# Reading the interface between a minibinder and a GrpB family protein

The target is a GrpB family protein from Burkholderiales. Its binding site combines a largely polar loop, a hydrophobic patch and a helix rich in charged residues. The binder has 64 residues and meets the site mainly through its third helix and tail.

Target sequence: MKLFPAHSYQAELQLRFAAVERKLGQSFPGTQIEHIGASSIPGAVSKGDLDICLLVAPERLEACVVALQAQGYQEKQETLRSEALCMLEWLEPAQAHAVQVVAQGSKFVELFIGFRDRLRASPALVEAYNQLKTEWAVQGEDAYRAAKSKFIEAVLAAPT

Starting binder: MKKMSEEELMKLAKKAMKRFKRLKKKGKTKEIRKKMRELVKILEKNEISIRVLIYLMNYLRNFD

Backbone model:
């Protein structure tokens, strides 16, 4: 896994997000569309992936997933999938990104947007997250995932 | 309806992830999908904590 410093990717990624946001807004008028993941957090190191959250009414989630698939998105296999969550990918390399279709009011909102917002508000947390990623990335995938889970838990458990 | 504790759900989630890793090495994608659907049914019947969700989503790579 290779991590890039924020200055090397974030400006271009923000332009890519804006372009995808416009297209999604045309397909899903009035929906909340959020840039999420490490690349949405100023100063964060990242693999440079573009991750997007499409927040939908719970009863419309399946219809939104079908509509995205009709546009050429593919559901990412072997990810958590429920009535409140579906991850899809756009696989063309130059415009690669993922969309998390998330039900409004679900716990996934806190996981994606809540975590992002807490890091956006705290340069100290961003530095800690960056150090954790770079330290554990060389320790193997399982060790990296375990360290990342503990960090996310701690951030979300803290009082706001 | 009988609800599992957070500790029981976490143990279930960890066991499932170990099984999926082994099945993935063997190329048993169909069995992984079947077991994933079974896991999701259990999770949907319980009030799953955010801690268990973080673990699952991190290991299943819904994050990044």
């Amino acid at each position: 896994m290779k991590l890039f410093p924020a200055h090397s990717y974030q400006a271009e990624l923000q332009l890519r997000f804006a372009a995808v946001e416009r297209k999604l807004g045309q397909s899903f008028p009035g929906t909340q569309i959020e840039h999420i993941g490490a690349s949405s957090i100023p100063g964060a190191v990242s693999k440079g992936d573009l991750d997007i959250c499409l927040l939908v009414a719970p009863e419309r989630l399946e219809a939104c997933v079908v509509a995205l698939q009709a546009q050429g998105y593919q559901e990412k296999q072997e990810t958590l999938r429920s009535e409140a969550l579906c991850m899809l990918e756009w696989l063309e390399p130059a415009q690669a990104h993922a969309v998390q279709v998330v039900a409004q009011g679900s716990k996934f909102v806190e996981l994606f947007i809540g975590f992002r917002d807490r890091l956006r508000a705290s340069p100290a947390l961003v530095e800690a997250y960056n150090q954790l990623k770079t330290e554990w990335a060389v320790q193997g995938e399982d060790a990296y995932r375990a360290a990342k889970s503990k960090f996310i838990e701690a951030v979300l458990a803290a009082p706001t | 309806m009988k609800k599992m504790s957070e500790e029981e759900l976490m143990k279930l989630a960890k066991k499932a992830m170990k099984r999926f890793k082994r099945l993935k090495k063997k190329g048993k994608t169909k069995e992984i999908r079947k077991k994933m659907r079974e896991l999701v049914k259990i999770l949907e019947k319980n009030e799953i904590s955010i801690r268990v969700l973080i673990y699952l989503m991190n290991y299943l790579r819904n994050f990044d």

All structures and binding effects here come from computation rather than experiment. Each mutant is built on the best design so far and compared with it, and every swap is in the binder.

## Helix 3 and the rim of the site

The L43Y+N58W mutant is dropped, as it is predicted to bind worse. Binder N58 hydrogen-bonds to target R145 and S149, whereas W58 leans on K148 and I152 and bonds to R145 only through its own backbone. Position 43 has no stable target contact either way. A bulky ring may suit the polar surroundings of position 58 poorly, but L43Y could share the blame.

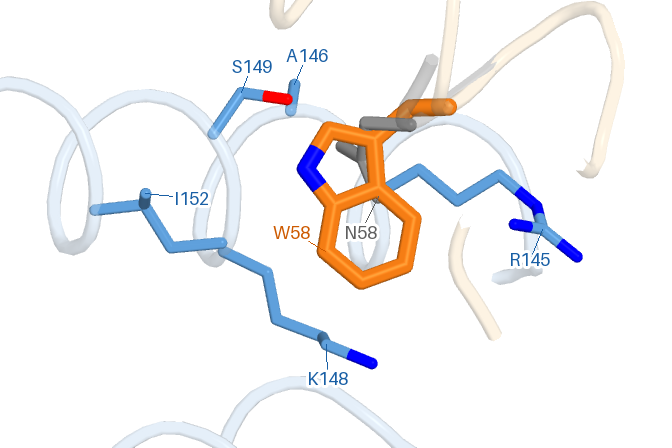
N58W near target R145, K148, S149 and I152, with the old side chain gray, the new one orange and target residues blue. Each close-up shows one of several predicted models, with close polar atoms joined by dashes; the text goes by what most predictions agree on, which may be fewer bonds.

For E44K+L53F, predicted affinity declines, and the pair is discarded. Binder E44 only grazes the target, while K44 forms a salt bridge with target E83. Binder F53 keeps target F108 but trades K107 and L111 for L80. The contacts don't reveal which swap is responsible.

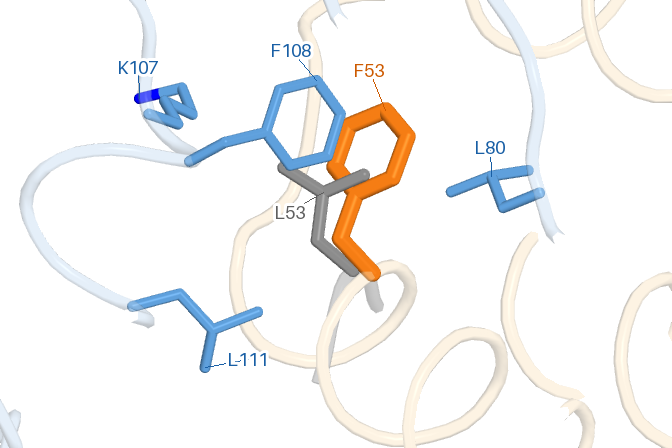
L53F among target L80, K107, F108 and L111.

R51N is expected to leave binding as is, so arginine stays. Asparagine still rests against target E153 but cannot form the salt bridge. That ion pair may be worth little, as is common where water competes for the charges.

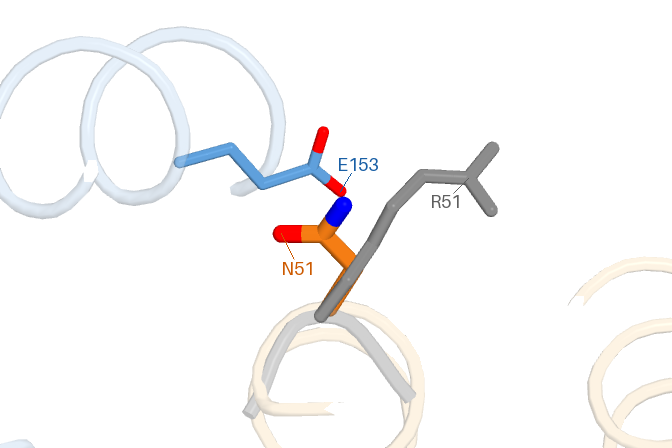
R51N beside target E153.

Where I54T is made, modelled affinity is preserved. The smaller, more polar threonine keeps target S149 and I152 but loses L111 and E153, and binder N58 gives up some of its hydrogen bonding. The contacts don't explain why these losses are tolerated, and I54 remains.

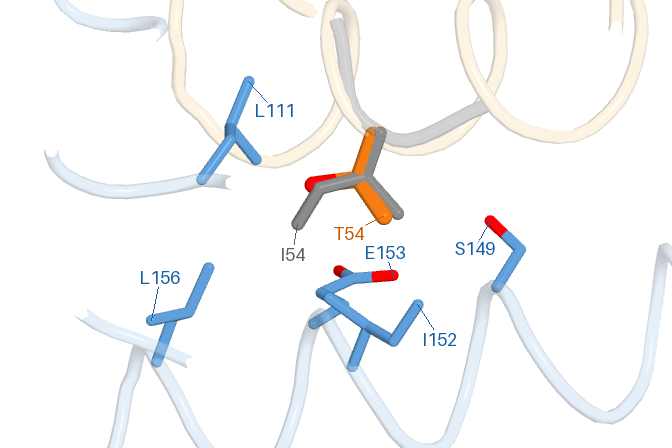
I54T with target L111, S149, I152 and E153.

The K24S mutant is a keeper, predicted to bind better. On helix 1, a salt bridge to target E78 becomes a hydrogen bond to the same residue. Serine has less flexibility to lose on binding than lysine, which may make it the cheaper way to hold this glutamate.

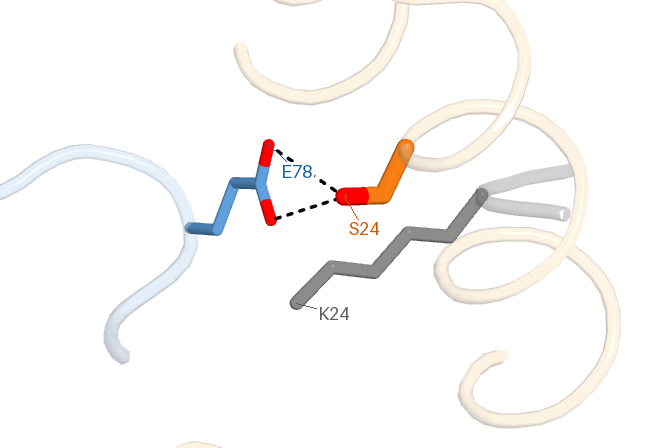
K24S next to target E78.

## The tail and the charged surface

For D64K, computed affinity holds steady. The binder's terminal aspartate sits near the like charge of target D51, while lysine forms salt bridges with D51 and E89. Meanwhile, binder M57 loses target L80 and binder Y59 slides off R145. Gains and losses may cancel, and the swap is not adopted.

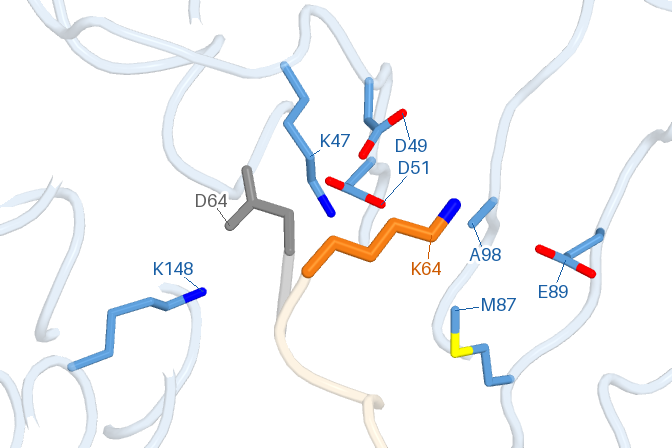
D64K among target K47, D49, D51, E89 and K148.

I48M+N58D is expected to leave binding unchanged, so neither swap is kept. In the loop before helix 3, M48 lies against target K107 in place of a backbone hydrogen bond. Binder D58 loses the hydrogen bonds to target R145, keeps the bond to S149 and pairs with K148. This fits the idea that a compact polar residue suits position 58, though the swaps could mask each other.

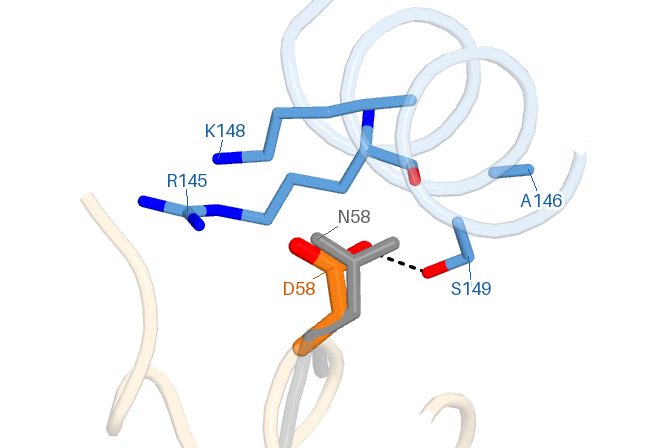
N58D with target R145, A146, K148 and S149.

## The target loop and the hydrophobic patch

With I32F on helix 2, predicted affinity climbs, and the swap is carried forward. Both side chains rest against target E78. The ring may cover the nonpolar stem of that glutamate more fully, but it gains no new partner that would explain the result.

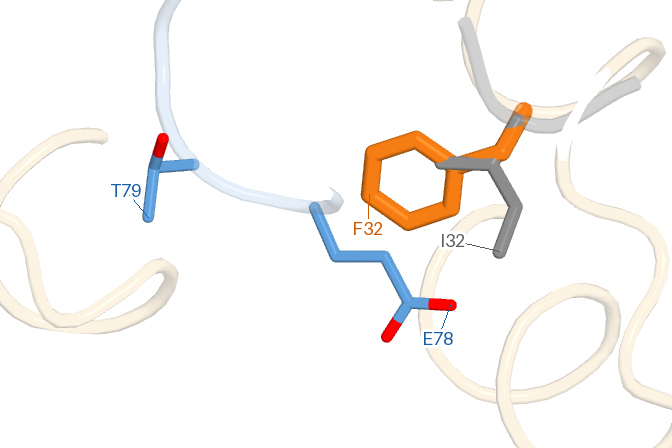
I32F beside target E78 and T79.

The N62M mutant is modelled to bind better and becomes the best design so far. In the binder's tail, asparagine touches target T79 and L80 and hydrogen-bonds to the L80 backbone. Methionine gives up that bond but extends to L85 and M87, while its own backbone still bonds to Q100.

Binder M57 and F63 also gain hydrophobic contacts, although L53 and I54 lose target L111. The likely lesson is that a flexible nonpolar chain can be worth more than a hydrogen bond when leucines and methionine line the space.

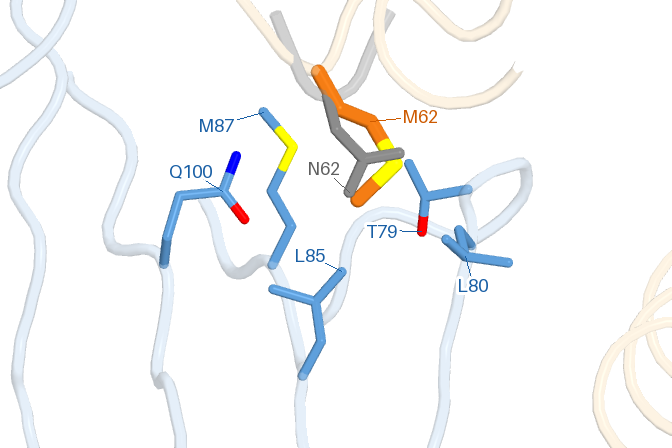
N62M among target T79, L80, L85, M87 and Q100.

For L53Y, predicted affinity stays level, so leucine remains. Tyrosine keeps target K107 and F108 and adds L80. An aromatic ring apparently fits here without paying off, which cautions against blaming ring size alone for the E44K+L53F result.

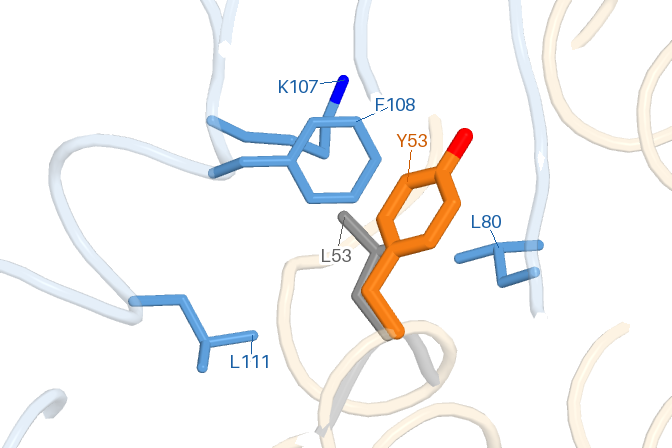
L53Y with target L80, K107, F108 and L111.

I48A+F63L is expected to improve binding, and both swaps go forward. Binder I48 by now only brushes target K107, whereas A48 bonds to it through the backbone. In the tail, L63 keeps target L111 and F112, loses F115 and I152, and gains a backbone hydrogen bond to K148. Smaller side chains may let the backbone settle closer, but neither swap can be credited separately.

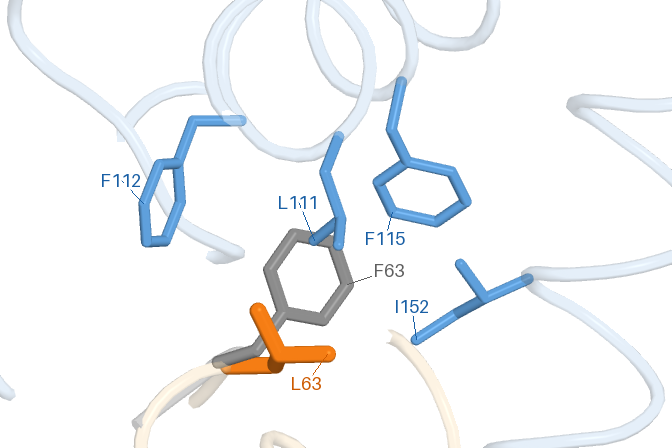
F63L among target L111, F112, F115 and I152.

## The binder loop before helix 3

Where E47N is made, computed affinity is preserved, and E47 stays. Glutamate hardly reaches target K107, while asparagine hydrogen-bonds to it through both side chain and backbone. Those bonds may simply replace ones otherwise made with water.

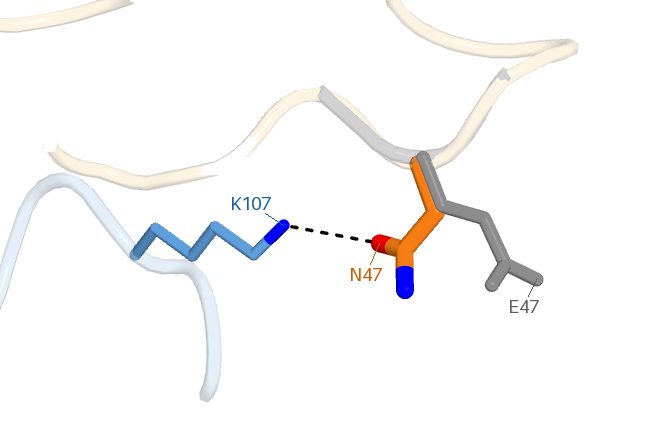
E47N beside target K107.

The S49Y+I50Y mutant brings no predicted gain or loss and is set aside. Position 49 goes from skimming target K107 to having no lasting contact. At the start of helix 3, Y50 keeps target E110 and L111 and adds K107. Binder E47 gains a salt bridge to K107 as R51 loses its bridge to E153, so the changes may balance.

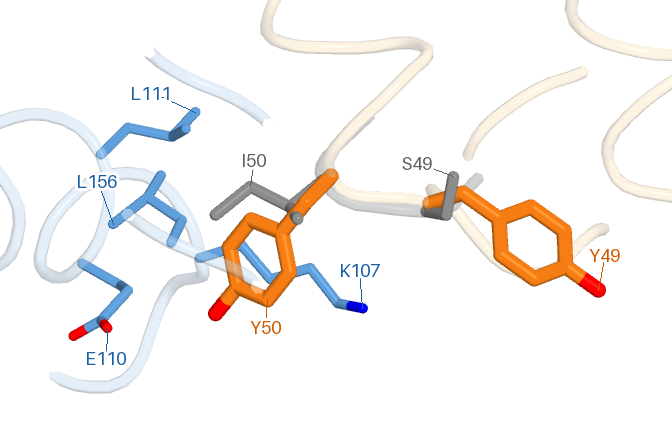
S49Y and I50Y near target K107, E110, L111 and L156.

## The contact faces of helices 3 and 2

For M57Y+L60N, modelled affinity declines, and the pair is rejected. Binder M57 nestles among target L80, L85, F108 and F112. Of those, tyrosine retains only F112, adding L111 and a hydrogen bond to Q100. Binder N60 replaces leucine's nonpolar contact with target T79 and L80 by a hydrogen bond to T79, and binder M62 loses its hold on both residues. Uncovering the hydrophobic surface around L80 is a plausible cause, though each swap's share is unknown.

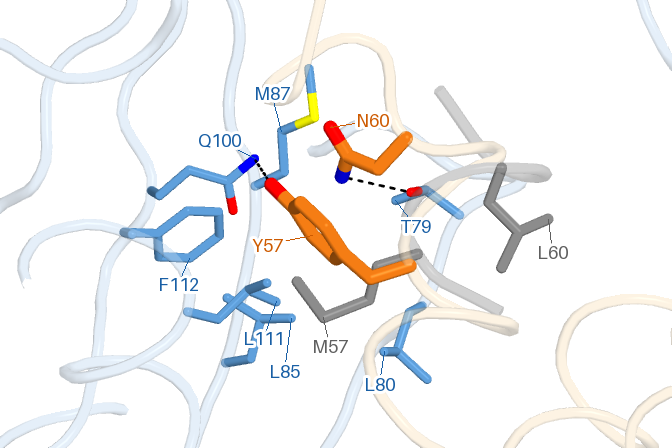
M57Y and L60N with target T79, L80, L85, Q100, L111 and F112.

Y59N is expected to make little difference, so tyrosine is retained. Y59 lies along target R145 and hydrogen-bonds to the backbones of D142 and A146, while asparagine scarcely meets the target. The contacts alone don't account for this tolerance.

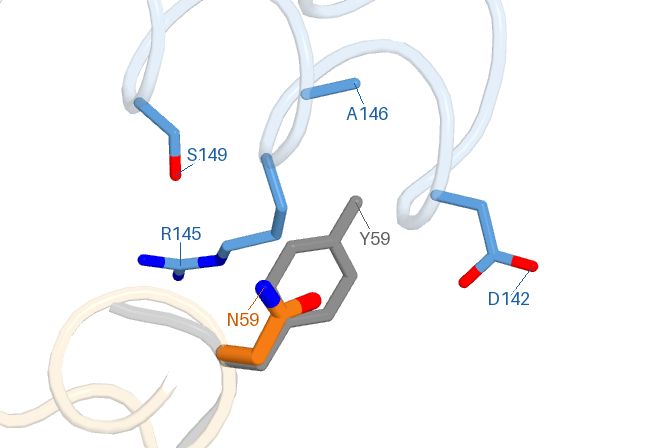
Y59N near target D142, R145, A146 and S149.

With F32Y+S49T, predicted affinity is again preserved, and neither swap is taken up. Binder Y32 sits against target E78 as phenylalanine does, and T49 stays at the fringe of K107. Neighbors on helix 2 gain contact with target T79 and L80 and lose some with E75 and Q77, perhaps an even trade.

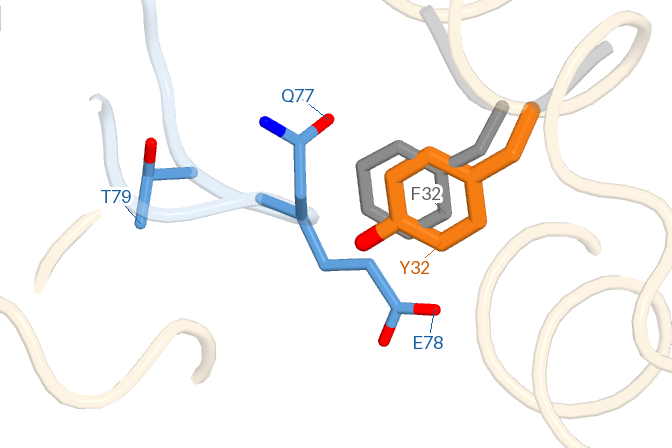
F32Y beside target Q77, E78 and T79.

## What the target wants from a binder

The best design overall is K24S+I32F+I48A+N62M+F63L. It is predicted to bind far better than the starting binder, and its interface is modelled with confidence.

Final binder: MKKMSEEELMKLAKKAMKRFKRLSKKGKTKEFRKKMRELVKILEKNEASIRVLIYLMNYLRMLD

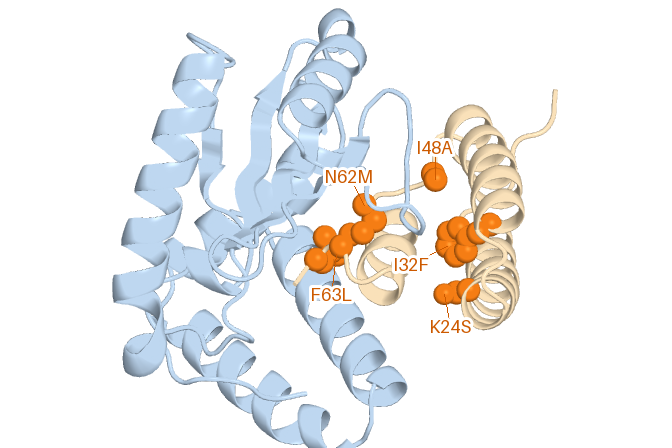
The final complex, with the target pale blue, the binder pale orange and side chains that differ from the start as orange spheres.

The predictions favor nonpolar side chains over the target patch formed by L80, L85, M87, F108, L111 and F112. Binder M57, L60, M62 and L63 cover it, with the clearest single-swap evidence for methionine at 62. Beside target E78, they favor serine at binder position 24 and an aromatic ring at 32. Alanine at 48 is favored together with leucine at 63, and a compact polar residue at 58 appears to suit target R145, K148 and S149.

They argue against making positions 57 and 60 more polar together and, tentatively, against tryptophan at 58. The E44K+L53F pair is also disfavored. Binder positions 47, 49, 50, 51, 53, 54, 59 and 64 each tolerate a swap without predicted benefit, so an extra salt bridge or hydrogen bond is not enough reason to expect tighter binding here.